# Fitting a two-helix minibinder to a plant aminopeptidase domain

This site poses a problem of mixed chemistry. Its helices present greasy aliphatic and aromatic side chains interspersed with charged and polar ones, and a binder has to cover the former without stranding the latter away from water. The target comes from a green-plant protein containing a peptidase M1 alanyl aminopeptidase C-terminal domain, and the binder is 78 residues long, with two helices joined by a loop.

Target sequence: MTLHMSIHRQTAVYSLIGGFCGSPVNFHAKDGSGYNFLGEIVLQLDKINPQVASRMVSAFSRWRRFDESRQKLAKAQLEKIISANGLSENVFEIASKSLAV

Starting binder: SEEEEEEEEEYAEEAEELRRMIRQARRLLKQLEKDEGGGDLDEILRIFLKILRRLFKFLVRLARRVEAEAEEELEEEQ

Structure prediction before any mutation:
């Protein structure tokens, strides 16, 4: 019998990721490392909980409001996410909507 | 000036939030790693452990970069 993660522990991980996304020094780091980290996390979470993954990817939704350098880096991550094999409809919808506008 | 004071306050607040997140991540890692040692590893637990380990390393690296930038700025002023 396998051991399940409790809902409290899952929620704690989601809260930490959310706090990361809300921190400009973390998420909007000039070198794009925050965008890259979130992109990788979205693809991992999509295997577990597509609804939560789609909420995480929505952190990219206002990418056009930043400078040109950040726009390129954030756009690259959105394109990588959309191209993933087996991507959920939840994440695909939010990521494609972010790219369209 | 007021802009410099606001930037210092924002820097301090972000640094404190970063430390808070590191503490929370460390506590959660300890809890999950105890569960890892208790039996067969569930795929979900494995994925969350990977995510949390990467998040922790990222936060620590960022905290070090923020401290290094502050030290560099002070050295240049002096």
């Amino acid at each position: 019998m396998t051991l399940h993660m409790s809902i409290h522990r899952q929620t704690a991980v989601y809260s930490l990721i959310g706090g990361f996304c809300g921190s400009p020094v973390n998420f909007h780091a000039k070198d794009g490392s925050g965008y890259n980290f979130l992109g990788e996390i979205v693809l991992q979470l999509d295997k577990i909980n597509p609804q939560v993954a789609s909420r995480m990817v929505s952190a990219f939704s206002r990418w056009r409001r930043f400078d040109e350098s950040r726009q390129k880096l954030a756009k690259a991550q959105l394109e990588k996410i959309i191209s993933a094999n087996g991507l959920s409809e939840n994440v695909f919808e939010i990521a494609s909507k972010s790219l369209a506008v | 000036s007021e802009e410099e004071e606001e930037e210092e306050e924002e820097y301090a607040e972000e640094a404190e939030e970063l430390r808070r997140m590191i503490r929370q991540a460390r506590r959660l890692l300890k809890q999950l790693e105890k569960d890892e040692g208790g039996g067969d590893l569930d795929e979900i637990l494995r994925i969350f452990l990977k995510i949390l380990r990467r998040l922790f390393k990222f936060l620590v690296r960022l905290a070090r970069r923020v401290e290094a930038e502050a030290e560099e700025e002070l050295e240049e002023e002096q």

Every structure here is predicted, and every verdict on binding is computed from those structures rather than measured. Each round changes the working design, meaning the best so far, and is judged against it.

## Round 1: A25→M and L28→K

In the binder's first helix, A25 grazes target L16, and L28 rests on target A12 and V13. How does a variant with A25→M and L28→K stack up against the working design?

It is predicted to fall far behind, with no reliable bound arrangement, and is dropped. Lysine may bring a charge onto a nonpolar patch, or methionine may crowd a tight space; the pairing hides which matters.

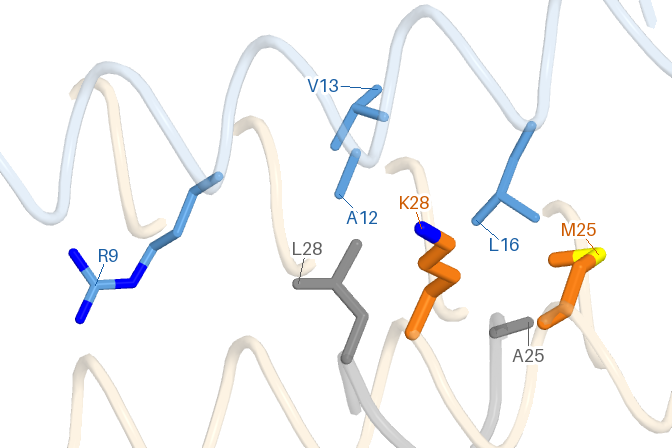
L28→K and A25→M near target R9, A12, V13 and L16, with old side chains gray, new ones orange and target residues blue. Here and below, any dashes link polar atoms that lie close in one sampled model; only those that persist from model to model count as bonds in the text.

## Round 2: Q31→N

Binder Q31, in the first helix, only brushes target R9. Is Q31→N a gain, a loss or neutral for binding?

The prediction is neutral, so Q31 stays. The shorter amide hydrogen-bonds to target R9, while binder E14 loses contact with target V25. A hydrogen bond that replaces one to water may bring little net benefit.

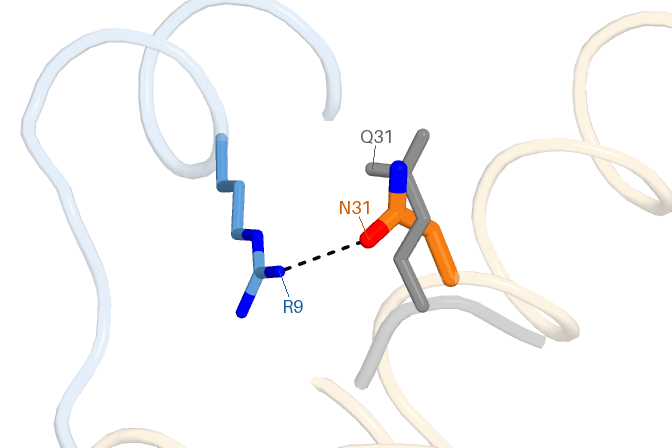
Q31→N beside target R9.

## Round 3: Q31→E and L62→Q

Binder Q31 lies at the edge of target R9, while L62, in the second helix, sits against target V25 and N26. Would the binder bind better or worse after Q31→E and L62→Q?

Far better, by prediction, and both changes enter the working design. E31 forms a salt bridge with target R9, and Q62 hydrogen-bonds to the backbone of target V25. Binder E17 gains a hydrogen bond to target S23, though binder M21 leaves target G19. Both new side chains plausibly suit their polar partners, but this round cannot divide the credit.

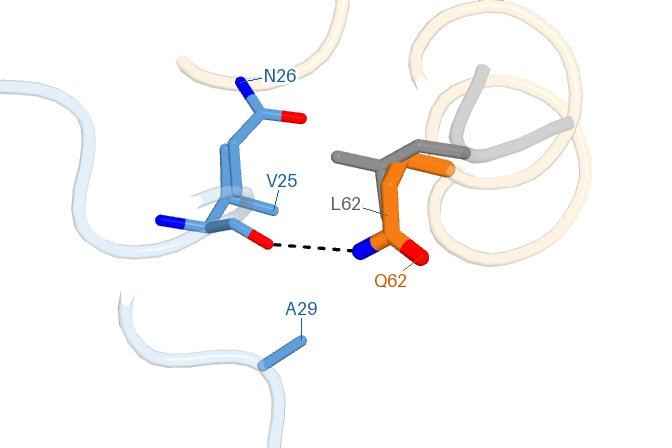
L62→Q with target V25, N26 and A29.

## Round 4: Q24→E and L28→F

In the first helix, binder Q24 leans on target L16, and L28 covers target A12 and V13. True or false: Q24→E with L28→F costs the binder some of its binding.

True, and the predicted loss is large, so neither is kept. E24 hardly reaches target L16, F28 contacts target A12 and L16 instead of V13, and binder E31 loses its salt bridge to target R9. The bulky ring may displace the helix, or the new acid may sit poorly beside leucine.

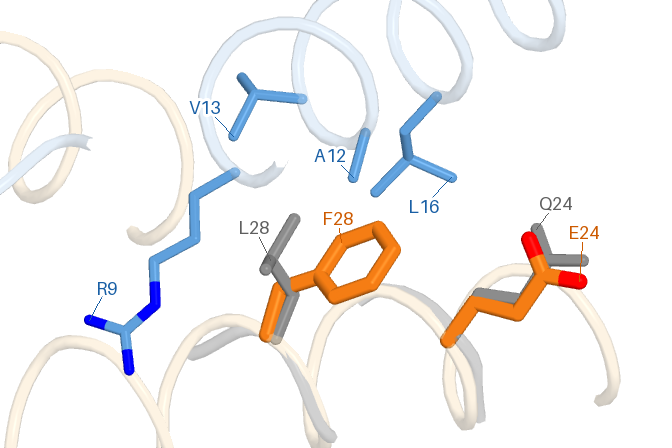
L28→F and Q24→E among target R9, A12, V13 and L16.

## Round 5: I47→T

Binder I47, in the second helix, packs against target I48. Where does I47→T stand relative to the working design?

Behind it in predicted binding, so isoleucine stays. T47 touches target Q44 as well as I48, and binder D42 picks up target H4. Despite the added contacts, the smaller, more polar threonine probably covers a hydrophobic partner less well.

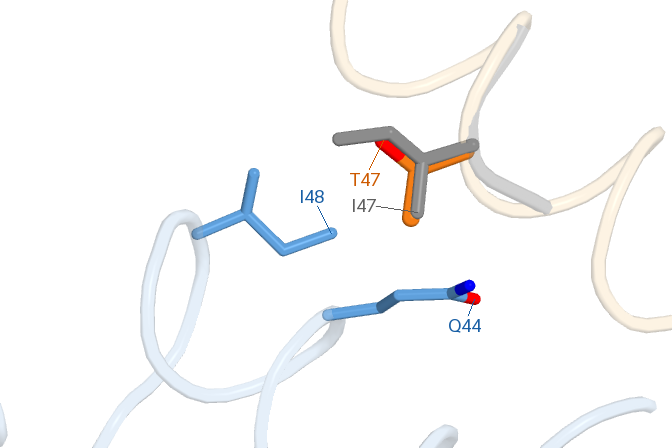
I47→T next to target Q44 and I48.

## Round 6: M21→F and R65→Y

Binder M21, in the first helix, lies against target F20, and R65, in the second, skims target A29. Do M21→F and R65→Y amount to a gain, a loss or no difference?

A predicted loss, and the pair is set aside. F21 meets target G19 and S23 instead of F20, and Y65 finds no lasting partner, although binder R61 gains a salt bridge to target D31. Flexible methionine may fit better than a rigid ring, but losing the arginine could also matter.

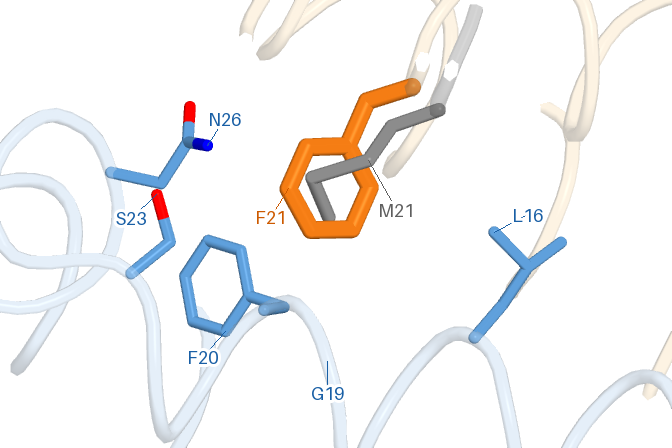
M21→F near target L16, G19, F20, S23 and N26.

## Round 7: L52→E

Binder L52, in the second helix, makes only glancing contact with target L16. Is binding stronger or weaker after L52→E?

It is predicted to be much weaker, so leucine remains. E52 lies against target V13, which cannot compensate a charge. Leucine may also support the packing between the binder's own helices, so a position with little target contact can still be demanding.

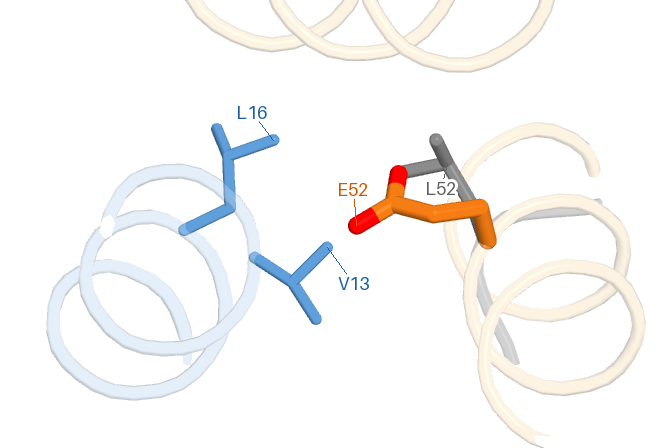
L52→E with target V13 and L16.

## Round 8: L18→F and F58→L

Binder L18, in the first helix, touches target V25, while F58, in the second, spreads across target F20, N26, S33 and G34. True or false: L18→F with F58→L gives up some binding.

True in the prediction, and the working design stands. F18 reaches target V25 and N26, while L58 contacts only target F20 and F37. Amid other rearrangements, binder E17 and Q62 lose their hydrogen bonds, and binder M21 slips from target F20 to G19. Moving the aromatic bulk seems to disturb this end of the interface, though neither change can be blamed alone.

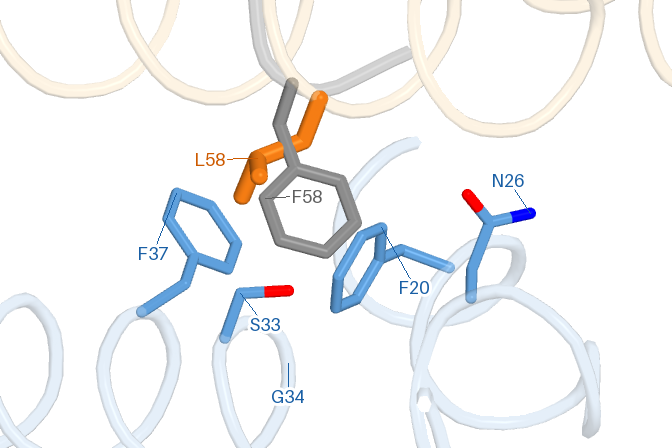
F58→L among target F20, N26, S33, G34 and F37.

## Round 9: F48→L

Binder F48, in the second helix, is surrounded by target M5, Q10, V13, Y14, L45 and I48. How does F48→L compare with the working design?

It comes out ahead in predicted binding and is carried forward. L48 retains target Q10, V13, Y14 and I48. Binder D35 and D40 now reach target M1, with D40 hydrogen-bonding to its backbone, while binder R54 leaves target F37. Leucine stays hydrophobic but takes less room, which may let the loop end settle more comfortably.

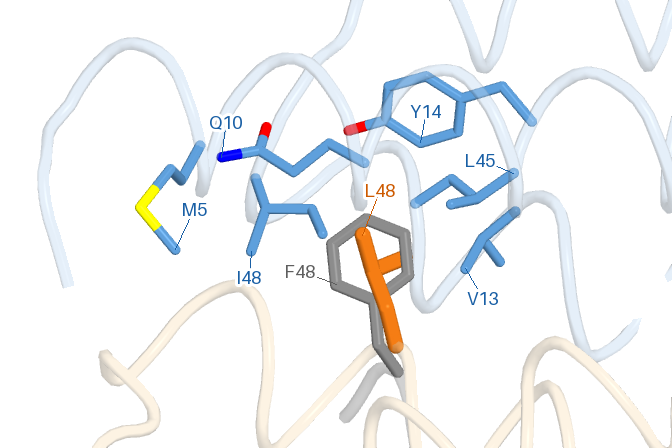
F48→L amid target M5, Q10, V13, Y14, L45 and I48.

## Round 10: Q62→L

Binder Q62 hydrogen-bonds to the backbone of target V25. Would you call Q62→L, which restores the starting residue, a gain, a loss or neutral?

It is a computed loss, so glutamine stays. L62 rests on target N26, but its side chain cannot hydrogen-bond. This single change suggests that the amide's backbone bond contributes to the improvement in round 3.

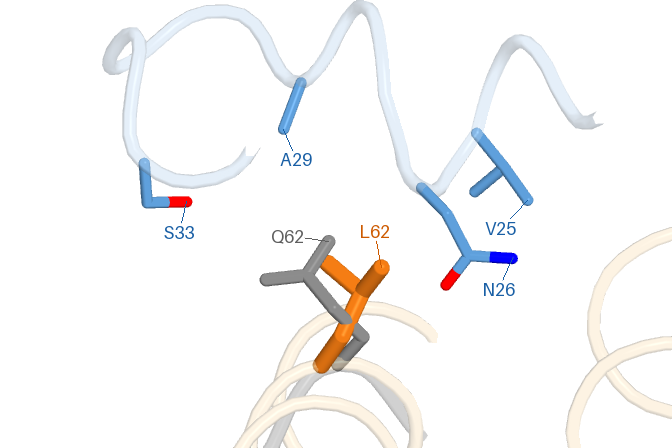
Q62→L near target V25, N26, A29 and S33.

## Round 11: I44→T

Early in the second helix, binder I44 contacts target Q10 and I48. Does the binder do better or worse with I44→T?

Neither: predicted binding is similar, and I44 is retained. T44 keeps the same partners, and binder M21 regains target G19. This partly polar setting may accommodate a hydroxyl more easily than the surroundings of binder position 47.

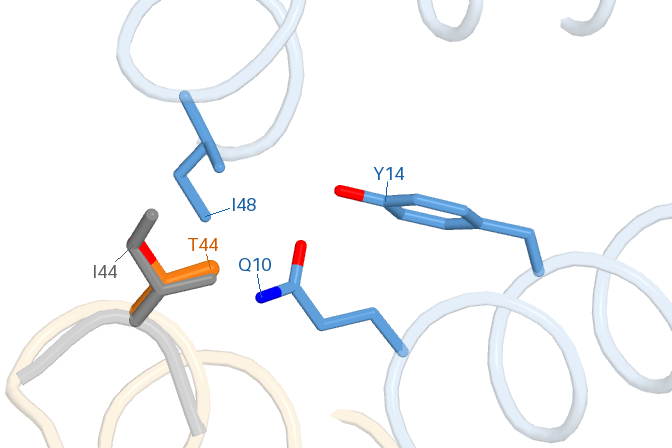
I44→T with target Q10, Y14 and I48.

## Round 12: L59→E

Binder L59, in the second helix, scarcely meets target N26. True or false: L59→E sacrifices some binding.

True, with a large predicted loss and no dependable placement on the target, so the change is discarded. So light a contact does not explain this. Leucine may help hold the binder's helices together, a role that glutamate would fill badly.

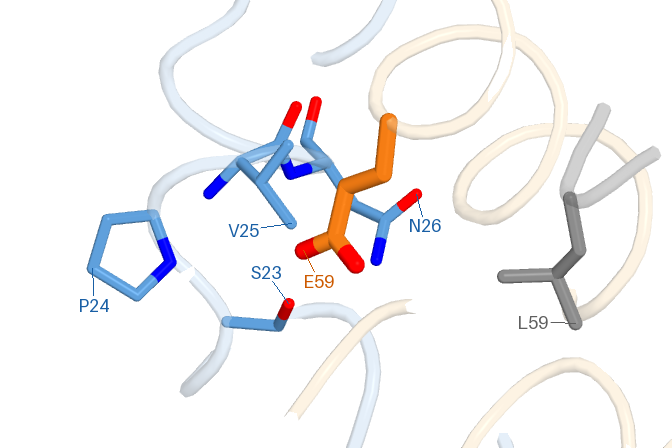
L59→E, overlaid on the earlier design's pose, near target S23, P24, V25 and N26.

## Round 13: E31→Y

Binder E31 forms a salt bridge with target R9. How does E31→Y measure up against the working design?

Roughly level in predicted binding, and E31 stays. Tyrosine lies against target R9, as aromatic rings often do with arginine. Either that packing replaces the salt bridge or, as round 2 also hints, this position has little influence.

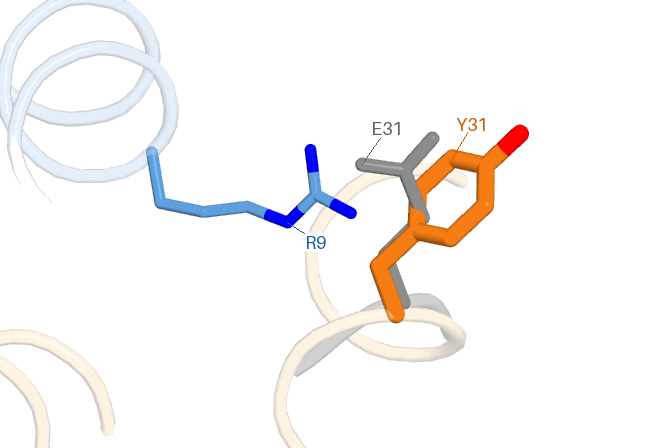
E31→Y beside target R9.

## Round 14: E14→V

Binder E14, in the first helix, touches target V25. Does E14→V count as a gain, a loss or neutral?

Neutral, as modelled, so it is not adopted. V14 touches the same target valine. The contact is probably too peripheral for a more hydrophobic partner to matter.

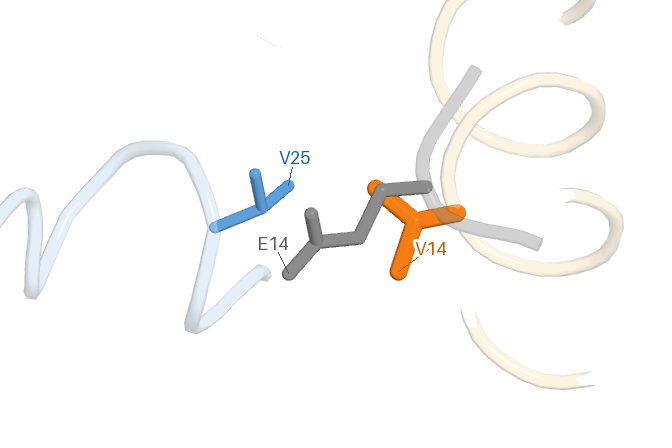
E14→V next to target V25.

## Round 15: D42→I

In the binder's loop, D42 hydrogen-bonds to target S6. Would binding be better or worse after D42→I?

Far worse, according to the prediction, which yields no trustworthy bound pose; aspartate stays. Isoleucine's side chain cannot accept the hydrogen bond. Aspartate just before a helix also often caps it, so the change may unsettle the binder's own shape.

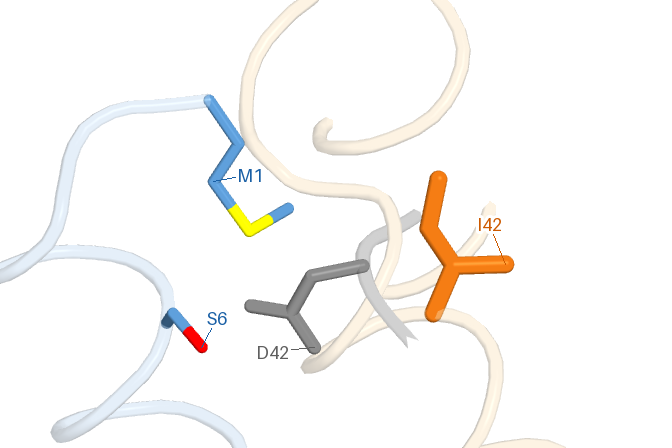
D42→I, overlaid on the earlier design's pose, near target M1 and S6.

## Round 16: L45→D

Binder L45, in the second helix, nestles among target M1, S6, R9 and Q10. True or false: L45→D weakens binding.

True, it is predicted to weaken, and leucine is kept. D45 contacts target H4 and M5, and hydrogen-bonds to target Q10 and the M5 backbone. Binder D42 reaches target H4, but binder D35 and D40 lose target M1. The new bonds apparently fail to make up for leucine's nonpolar bulk.

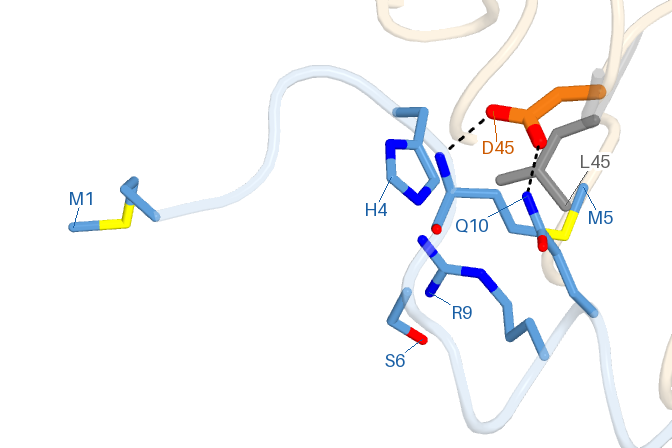
L45→D among target M1, H4, M5, S6, R9 and Q10.

## Round 17: L45→A and L52→F

Binder L45 contacts target M1, S6, R9 and Q10, while binder L52 grazes target L16. Where do L45→A and L52→F together leave the binder relative to the working design?

Far behind in predicted binding, so both leucines remain. A45 touches only target M5, and F52 presses on target V13 and L16. Binder D40 and D42 form backbone hydrogen bonds with target L3, while the contacts with target M1 vanish. A gap at binder position 45, crowding at 52, or both could be responsible.

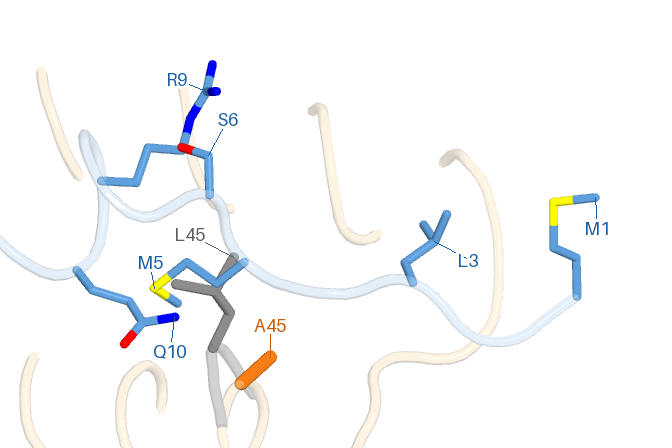
L45→A near target M1, L3, M5, S6, R9 and Q10.

## Round 18: R54→L

Binder R54, in the second helix, forms a salt bridge with target E40 and a hydrogen bond with target Q44. Is R54→L a gain, a loss or neutral?

A large predicted loss, and arginine stays. L54 packs against target F37 but can make neither polar interaction. Binder I47 and K50 pick up contacts around target Q44, while binder D35 and L45 lose target M1 and binder D42 loses target S6. Arginine's pairing probably helps position the whole helix.

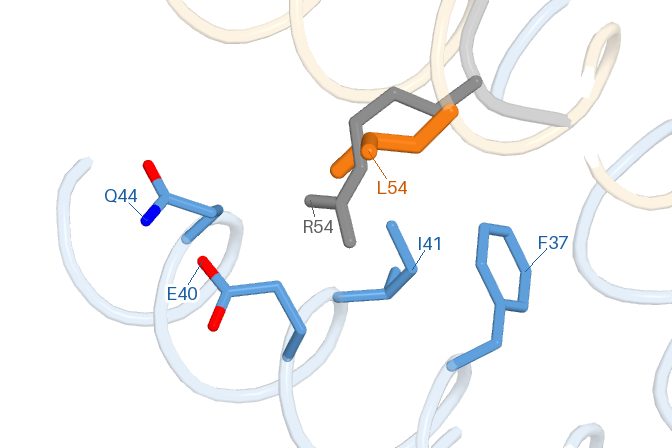
R54→L with target F37, E40, I41 and Q44.

## What this target wants from a binder

The best design is the one from round 9, carrying Q31→E, L62→Q and F48→L. It is predicted to bind far better than the start, with a confidently modelled interface.

Final binder: SEEEEEEEEEYAEEAEELRRMIRQARRLLKELEKDEGGGDLDEILRILLKILRRLFKFLVRQARRVEAEAEEELEEEQ

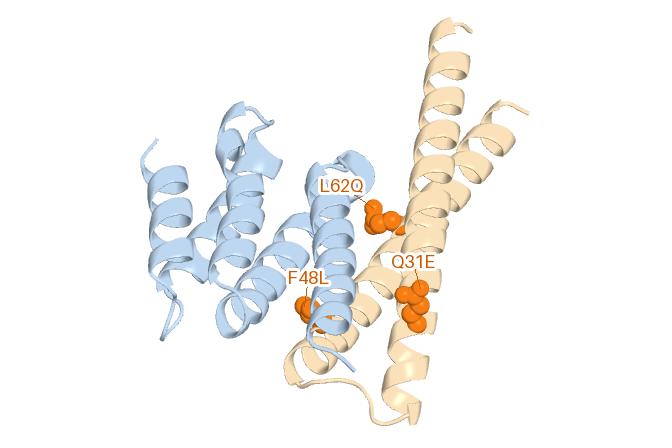
The final complex, with the target pale blue, the binder pale orange and the side chains that differ from the start as orange spheres.

The predictions favor a hydrophobic center with side chains of moderate size. At binder position 48, facing target V13, Y14 and I48, leucine is preferred to phenylalanine. Binder L45 and I47 both fare better than their polar replacements. Binder M21, L28, I51, L55 and F58 complete the nonpolar face, although I51 and L55 are untested and the others are changed only in pairs.

Around that center, the predictions favor specific polar partners: binder R54 for target E40 and Q44, binder D42 for target S6, and binder Q62 for the backbone of target V25. Binder positions 14, 31 and 44 tolerate the alternatives tried.

The changes to avoid, on this computed evidence, are aliphatic replacements for those polar partners and acids at binder positions 45, 52 and 59, even where the original leucine hardly reaches the target. Extra aromatic bulk at binder positions 18, 21, 28 and 52 also deserves caution, though it appears only alongside other changes.